A helical minibinder against a Halobacteriales thioredoxin domain protein

The target is a thioredoxin domain protein from Halobacteriales: MTVTLKDFYADWCGPCKTQDPILEELEADWGDVSFEKINVDEEQDVANEYQVRSLPTLIVENDDGIVERFVGVTQREDLEDALQQASA

The starting design is a 91-residue minibinder: DKEEKAEKLLEKLEKEMEKAAKWHINLFKEQGEVDEEEIEENFENMFELFSDIMSEAAEILLEDEDGEEEFLEYSKEAFEIFEEAFEEVLQ

Structure prediction before any mutation:
Amino acid sequence: MTVTLKDFYADWCGPCKTQDPILEELEADWGDVSFEKINVDEEQDVANEYQVRSLPTLIVENDDGIVERFVGVTQREDLEDALQQASA
Amino acid sequence: DKEEKAEKLLEKLEKEMEKAAKWHINLFKEQGEVDEEEIEENFENMFELFSDIMSEAAEILLEDEDGEEEFLEYSKEAFEIFEEAFEEVLQ
């Protein structure tokens, strides 16, 4: 089961900077998860595909599809719950 | 040069506000109606960048004894950039 966390962001998005250190700490402990950063100004088609309407948006997905979607700055505990769910 | 540093921040503000406006406009086109809460969140993101740049510019320009007048004029220009970008989003 391939688990991916997509972080949709933009350089003009202030709260996205608050999210970054949370994801860096999480990535250090979850080495089997693919962490992808999607700049919506460069990859708008991907943002539209996932219906991202505000930033930051974090999407946890696996081979079966989207497991959970988070809008706004999201704390580690909620992300870990979603990652565990996606890995199951 | 302090004036050059502040000008580069203003150029960054202009570039990023244009990107934000384009993203919001394309969002309306591609995903249809965007609700009020989503518009407010995107406004807050844009405003936070504006605020960060203004804080950095204040540190640069107000360090000098004569900097208040420069910072006031800078602030007017920066606010016009922000306001114009947000007006495009609201159309």
């Amino acid at each position: 089961m391939t688990v991916t966390l997509k972080d949709f962001y933009a350089d003009w998005c202030g709260p996205c900077k608050t999210q970054d250190p949370i994801l860096e700490e999480l990535e250090a402990d979850w080495g089997d998860v693919s962490f992808e950063k999607i700049n919506v100004d460069e990859e708008q088609d991907v943002a539209n595909e996932y219906q991202v309407r505000s930033l930051p948006t974090l999407i946890v997905e696996n081979d079966d599809g989207i497991v959970e979607r988070f809008v706004g700055v999201t704390q580690r505990e909620d992300l870990e719950d979603a990652l565990q769910q996606a890995s199951a | 040069d302090k004036e050059e540093k502040a000008e580069k921040l203003l150029e960054k503000l202009e570039k990023e506000m244009e990107k934000a406006a384009k993203w919001h406009i394309n969002l309306f086109k591609e995903q249809g109606e965007v609700d009020e809460e989503e518009i407010e969140e995107n406004f807050e993101n844009m405003f936070e960048l504006f605020s960060d740049i203004m804080s950095e510019a204040a540190e640069i320009l107000l360090e000098d004894e004569d900097g208040e007048e420069e910072f006031l004029e800078y602030s007017k220009e920066a606010f016009e950039i922000f306001e114009e970008a947000f007006e495009e989003v609201l159309q």

The binder meets the target with two helices and their connecting loop. Ala20, Trp23 and His24 of its first helix, with Asn45 and Leu49 of its second, surround the target's Trp12. The binder's Leu27, Gln31, Glu38 and Asn42 gather around the target's Arg53.

All structures and changes in binding here come from computation, not experiment. Each trial mutates the best binder so far, the parent sequence, which stays in place unless a variant is predicted to beat it. Mutated residues are always the binder's, and their contact partners the target's.

Trial 1. Aspartate goes in place of Glu16, which lies near the like-charged Asp11 and Asp41, and glutamate in place of Gln31, which hydrogen-bonds to Asn48, Arg53 and the Val52 backbone. Predicted binding is impaired. No reliable pose emerges, but glutamate lacks glutamine's amide hydrogen donors, which may break that network.

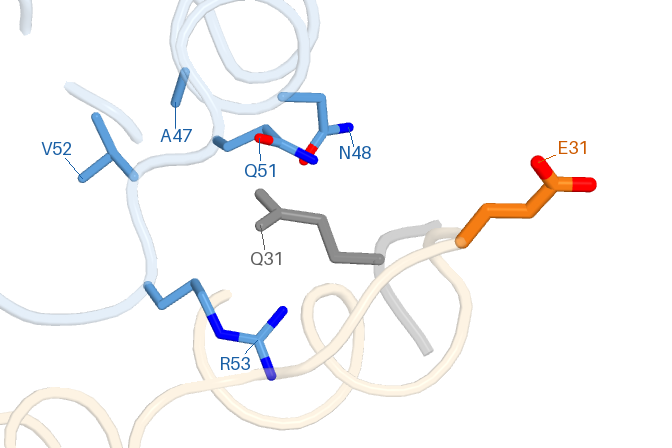
Glutamate in place of Gln31, overlaid on the parent's pose near target Asn48, Val52 and Arg53, with the old side chain gray, the new one orange and target residues blue. Dashes in these pictures mark polar contacts in a single prediction; some don't hold up in repeat predictions, and the text doesn't count them.

Trial 2. Lysine goes in place of Leu27, which rests against Arg53, and glutamine in place of loop residue Glu33, whose backbone hydrogen-bonds to that arginine. Relative to the parent sequence, this is predicted to be a much poorer binder. Its placement is uncertain; a positive charge beside Arg53 is a plausible cause.

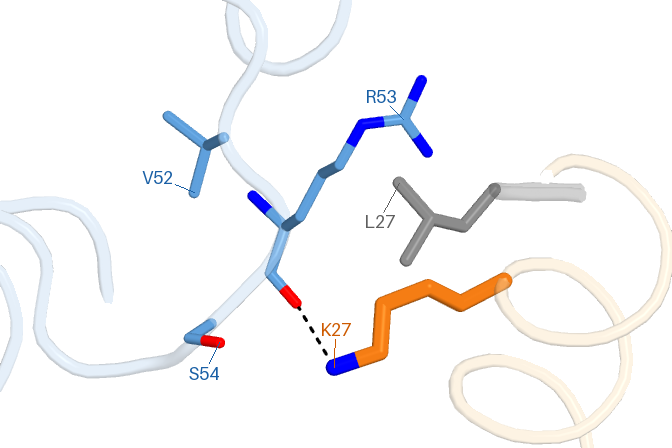
Lysine in place of Leu27, with target Val52, Arg53 and Ser54.

Trial 3. Phenylalanine goes in place of Leu27 and tyrosine in place of Glu38. Both old residues lie against Arg53, and the glutamate forms a salt bridge with it. The computed outcome is a large loss. The binder finds no dependable pose, perhaps because two rigid rings crowd the arginine while removing its charge partner.

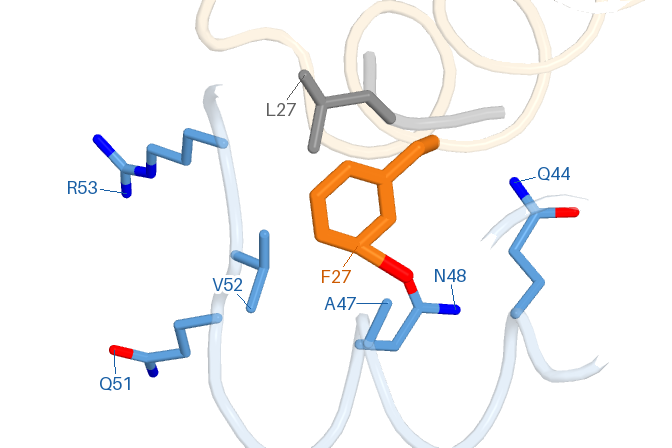
Phenylalanine in place of Leu27, with target Asn48, Gln51, Val52 and Arg53.

Trial 4. Methionine goes in place of Leu27, beside Arg53, and alanine in place of Asn45, which touches Trp12, Cys13 and Pro15 and hydrogen-bonds to the Leu55 backbone. With both present, the binder's hold is expected to tighten greatly, and this variant becomes the parent sequence. Met27 still meets Arg53, while Ala45 touches Cys13 and makes a backbone-to-backbone hydrogen bond with Gly14. The binder's Trp23 also gains target Val52 and Leu55. A smaller residue at 45 may let the helix settle closer, though the mutations share the credit.

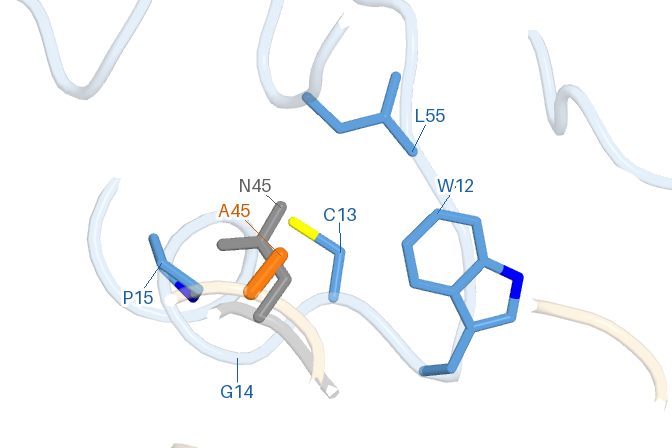
Alanine in place of Asn45, with target Trp12, Cys13, Gly14, Pro15 and Leu55.

Trial 5. Leucine goes in place of Glu38, the salt-bridge partner of Arg53, and histidine in place of Ala45, which sits against Cys13 and Gly14. The predicted effect on binding is strongly unfavorable. Leu38 only grazes Arg53; His45 reaches Trp12, Cys13, Pro15 and Leu55 but loses the Gly14 bond. Wider packing apparently cannot repay the lost polar interactions.

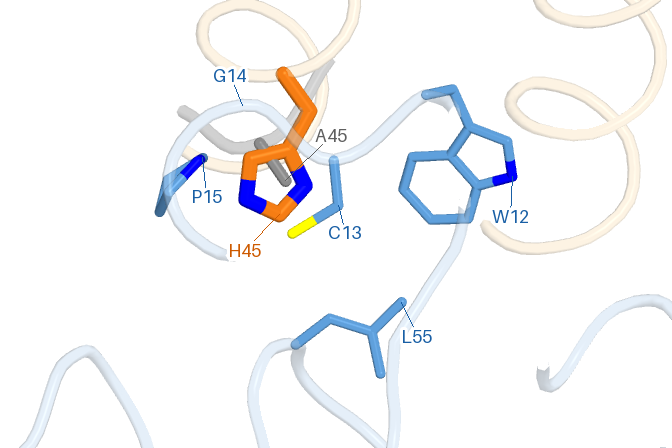
Histidine in place of Ala45, with target Trp12, Cys13, Pro15 and Leu55.

Trial 6. Glutamine goes in place of Gly32, whose backbone hydrogen-bonds to Arg53, and phenylalanine in place of Ala45, next to Cys13 and Gly14. Modelled affinity decreases. The binder shifts, leaving Gln32 without a lasting contact and Phe45 against Trp12, Ser54 and Leu55. The ring is probably too bulky for alanine's site.

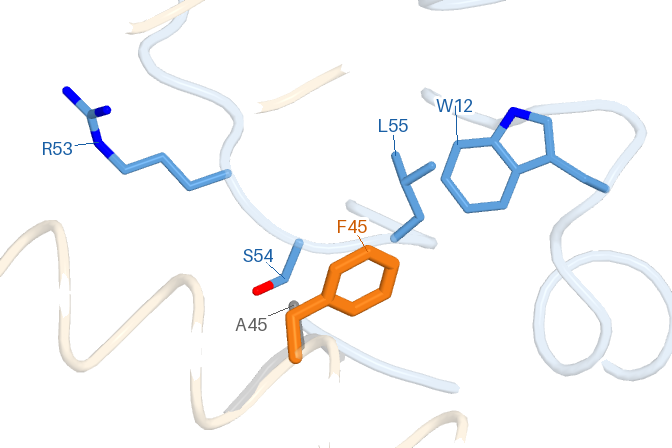
Phenylalanine in place of Ala45, with the old binder overlaid on the new pose near target Trp12, Ser54 and Leu55.

Trial 7. Tyrosine goes in place of Glu38, which pairs with Arg53, and aspartate in place of Leu49, which lies against Trp12. Predicted binding is severely impaired. No trustworthy pose results. Besides removing the salt bridge, the pair trades hydrophobic cover on Trp12 for a negative charge near Asp11, and either could be costly.

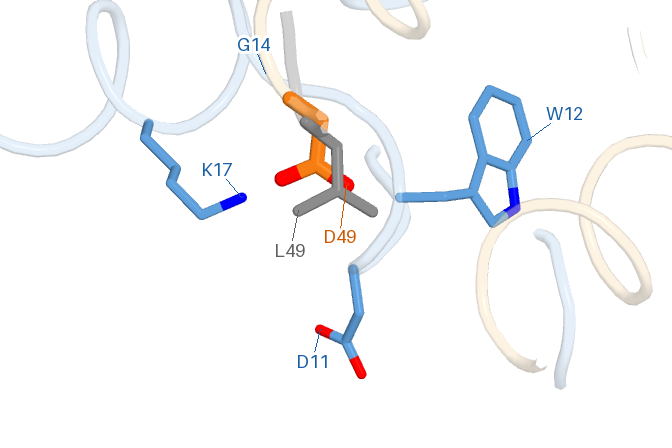
Aspartate in place of Leu49, overlaid on the parent's pose near target Asp11 and Trp12.

Trial 8. Isoleucine goes in place of Leu10, which has no lasting target contact, and asparagine in place of Ala45, beside Cys13 and Gly14. Compared with the parent sequence, the modelled variant binds far more poorly. Ile10 stays off the interface. Asn45 regains the Leu55 backbone bond but forfeits the one to Gly14, and the binder's Met46 leaves target Trp12. This suggests that alanine mattered in trial 4, although Ile10 could affect the fold.

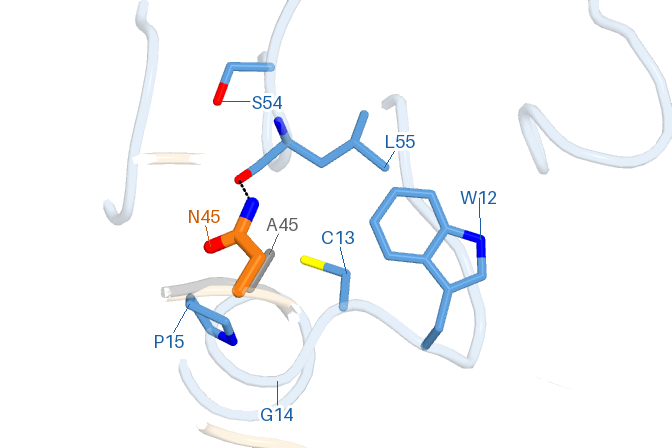
Asparagine in place of Ala45, with target Cys13, Gly14, Pro15 and Leu55.

Trial 9. Isoleucine goes in place of Glu41, which hydrogen-bonds to Ser54, and phenylalanine in place of Leu49, a neighbor of Trp12. The predicted outcome is an improvement, and both mutations enter the parent sequence. Ile41 rests against Ser54, which gains a hydrogen bond from the binder's Asn42, while Phe49 covers Asp11 as well as Trp12. Broader nonpolar packing at either site may be responsible.

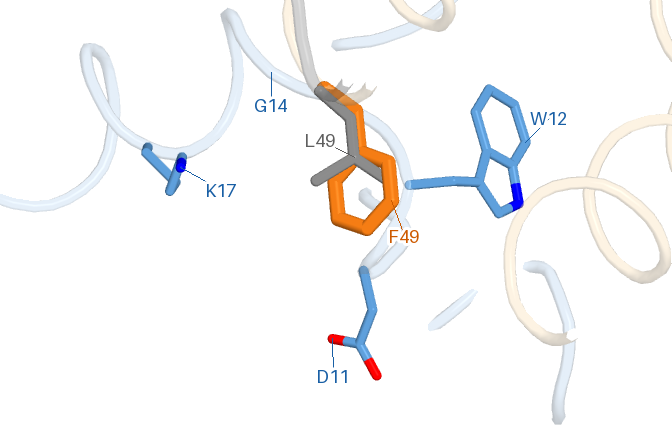
Phenylalanine in place of Leu49, with target Asp11 and Trp12.

Trial 10. Aspartate goes in place of Glu44, which just brushes Pro15, and methionine in place of Phe82, on the third helix and clear of the target. Given these mutations, the hold is expected to tighten, so both are carried forward. Neither new residue makes a persistent target contact. The binder's Gln31 regains a side-chain hydrogen bond to target Arg53 while nearby backbone bonds disappear, but the contacts do not clearly explain the gain.

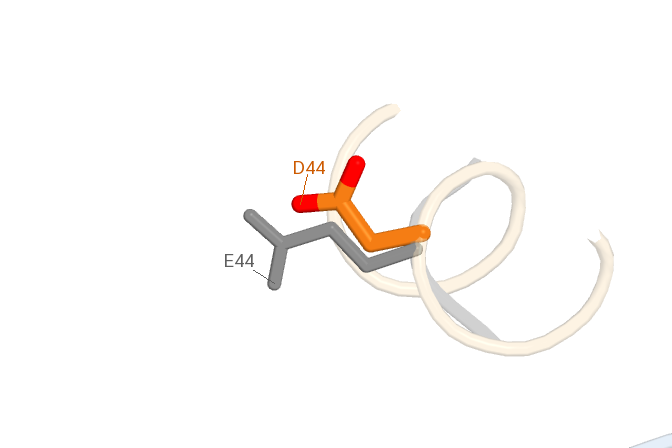
Aspartate in place of Glu44, with no target residue close enough to be drawn.

Trial 11. Lysine goes in place of Glu30, which touches Asn48, and tyrosine in place of Asn42, which hydrogen-bonds to the backbone of Arg53 and Leu55. The computed verdict on binding is strongly unfavorable. The pose cannot be assigned with confidence. Tyrosine probably cannot reproduce the compact amide's bonds, though the charge reversal may also contribute.

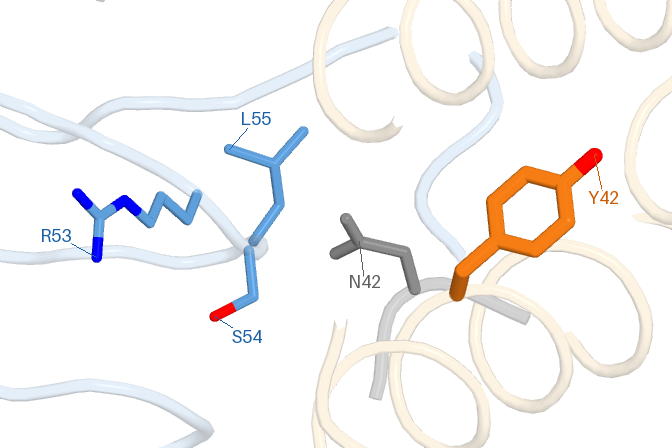
Tyrosine in place of Asn42, with target Arg53, Ser54 and Leu55.

Trial 12. Leucine goes in place of Ala45, now touching Cys13, Gly14 and Pro15, and glutamine in place of Glu48, which lies over Gly14 and Pro15. Predicted affinity falls below that of the parent sequence. Leu45 meets Trp12, Pro15 and Leu55, and Gln48 keeps only Pro15. Both lose Gly14, consistent with a larger side chain holding the helix away.

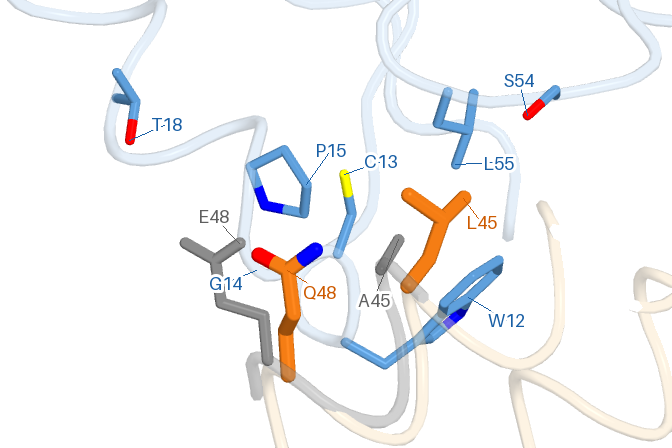
Leucine in place of Ala45 and glutamine in place of Glu48, with target Trp12, Gly14, Pro15 and Leu55.

Trial 13. Threonine goes in place of Ala20, which faces Trp12, and serine in place of Ala45, against Cys13, Gly14 and Pro15. Modelled binding is greatly impaired. Both keep their packing partners, but the Gly14 bond disappears. These small contact changes hardly explain so large a loss; burying hydroxyls or weakening the helices might.

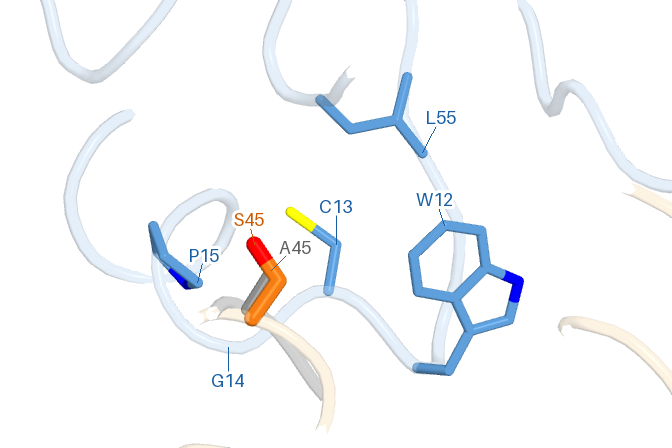
Serine in place of Ala45, with target Cys13, Gly14 and Pro15.

Trial 14. Glycine goes in place of Asn26, which hydrogen-bonds to Gln44 and Asn48, and also in place of Ala45, beside Cys13, Gly14 and Pro15. The variant is predicted to bind about as well as the parent sequence, which is retained. Gly26 scarcely reaches Gln44, and Gly45 keeps only the Gly14 bond. Close backbone approach seems to matter more than either side chain.

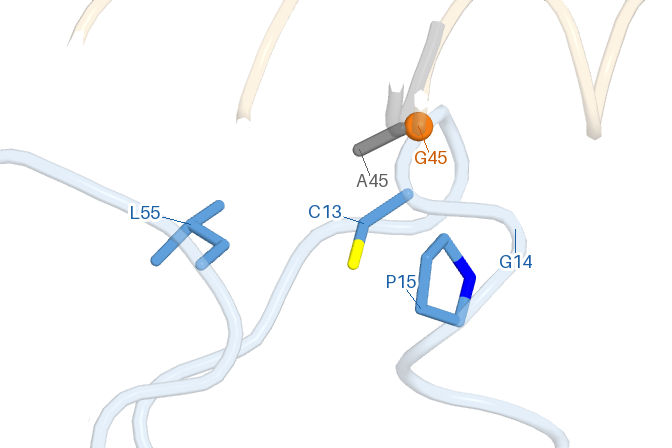
Glycine in place of Ala45, with target Cys13, Gly14 and Pro15.

Trial 15. Lysine goes in place of Asn26, the partner of Gln44 and Asn48, and serine in place of Ala45, at Cys13, Gly14 and Pro15. The computed outcome is a loss. Lys26 touches Gln44 without hydrogen-bonding, while Ser45 keeps alanine's contacts and adds a bond to the Leu55 backbone. The Gly14 bond is therefore no guarantee, and lysine's bulk or serine's polarity may be the cost.

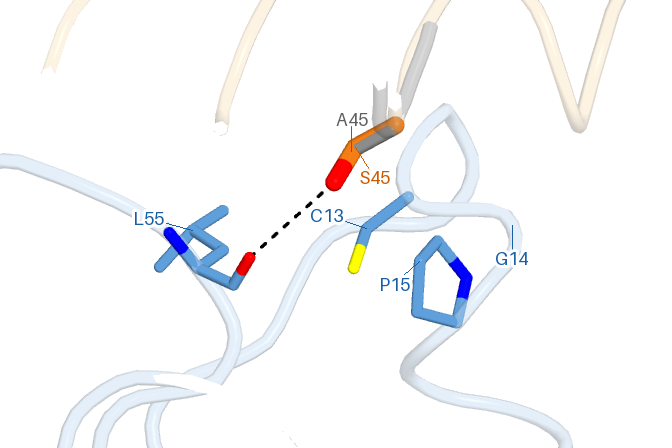
Serine in place of Ala45, with target Cys13, Gly14, Pro15 and Leu55.

Trial 16. Arginine goes in place of Lys19, which forms a salt bridge with Asp11 and touches Asp41, and tyrosine in place of Phe49, which covers Asp11 and Trp12. With this pair, the hold is expected to loosen sharply. Arg19 switches the salt bridge to Asp41, Tyr49 packs as before, and the binder's Glu16 loses its packing against target Asp11 and Trp12. Weaker anchoring around Asp11 is one possible cause, the added hydroxyl another.

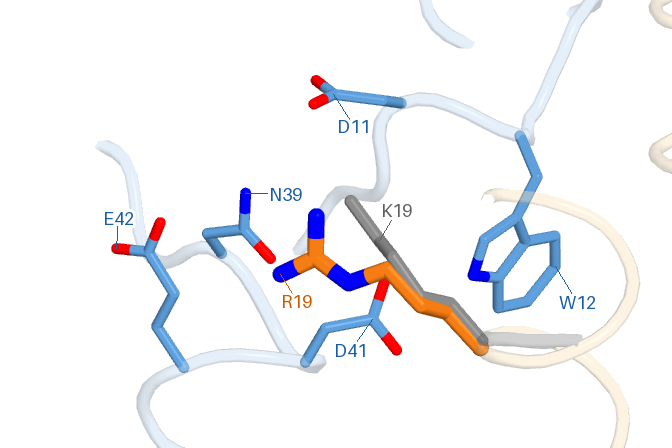
Arginine in place of Lys19, with target Asp11, Trp12 and Asp41.

Trial 17. Alanine goes in place of Val34, which leans on Arg53, and asparagine in place of Glu38, that arginine's salt-bridge partner. The predicted effect on binding is about neutral, so the parent sequence stays. Ala34 hardly meets Arg53, but Asn38 lies against it and hydrogen-bonds to Ser54, and the binder's loop regains backbone bonds to the arginine. These polar contacts may compensate for the salt bridge.

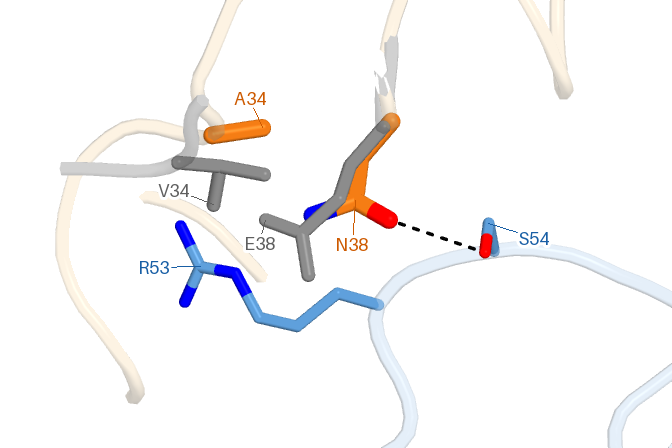
Alanine in place of Val34 and asparagine in place of Glu38, with target Arg53 and Ser54.

The best design overall comes from trial 10: DKEEKAEKLLEKLEKEMEKAAKWHINMFKEQGEVDEEEIEINFDAMFEFFSDIMSEAAEILLEDEDGEEEFLEYSKEAFEIMEEAFEEVLQ

It carries Met27, Ile41, Asp44, Ala45, Phe49 and Met82. Its interface is modelled with confidence, and it is predicted to bind far better than the starting design.

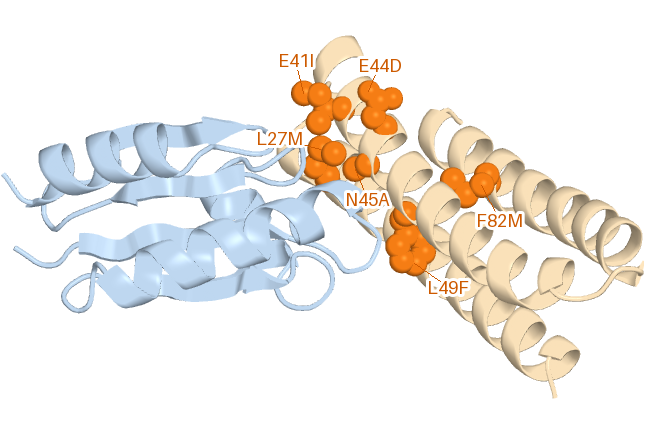
The final complex, with the target pale blue, the binder pale orange and side chains that differ from the start as orange spheres.

The predictions favor a binder that grips both the target's Trp12 and its Arg53, although paired mutations leave individual contributions uncertain. Around Trp12, they favor binder Ala20, Trp23, Met46 and a nonpolar ring at 49, with Lys19 paired to target Asp11. Against the target's Cys13, Gly14 and Pro15, binder position 45 is best kept tiny: alanine is favored and glycine tolerated.

Around target Arg53 and Ser54, the predictions favor flexible methionine at binder position 27, isoleucine at 41, the amides of Gln31 and Asn42, and a modest polar side chain at 38, either glutamate or asparagine. They argue against lysine or phenylalanine at 27, leucine or tyrosine at 38, tyrosine at 42, aspartate or tyrosine at 49, and anything larger than alanine at 45.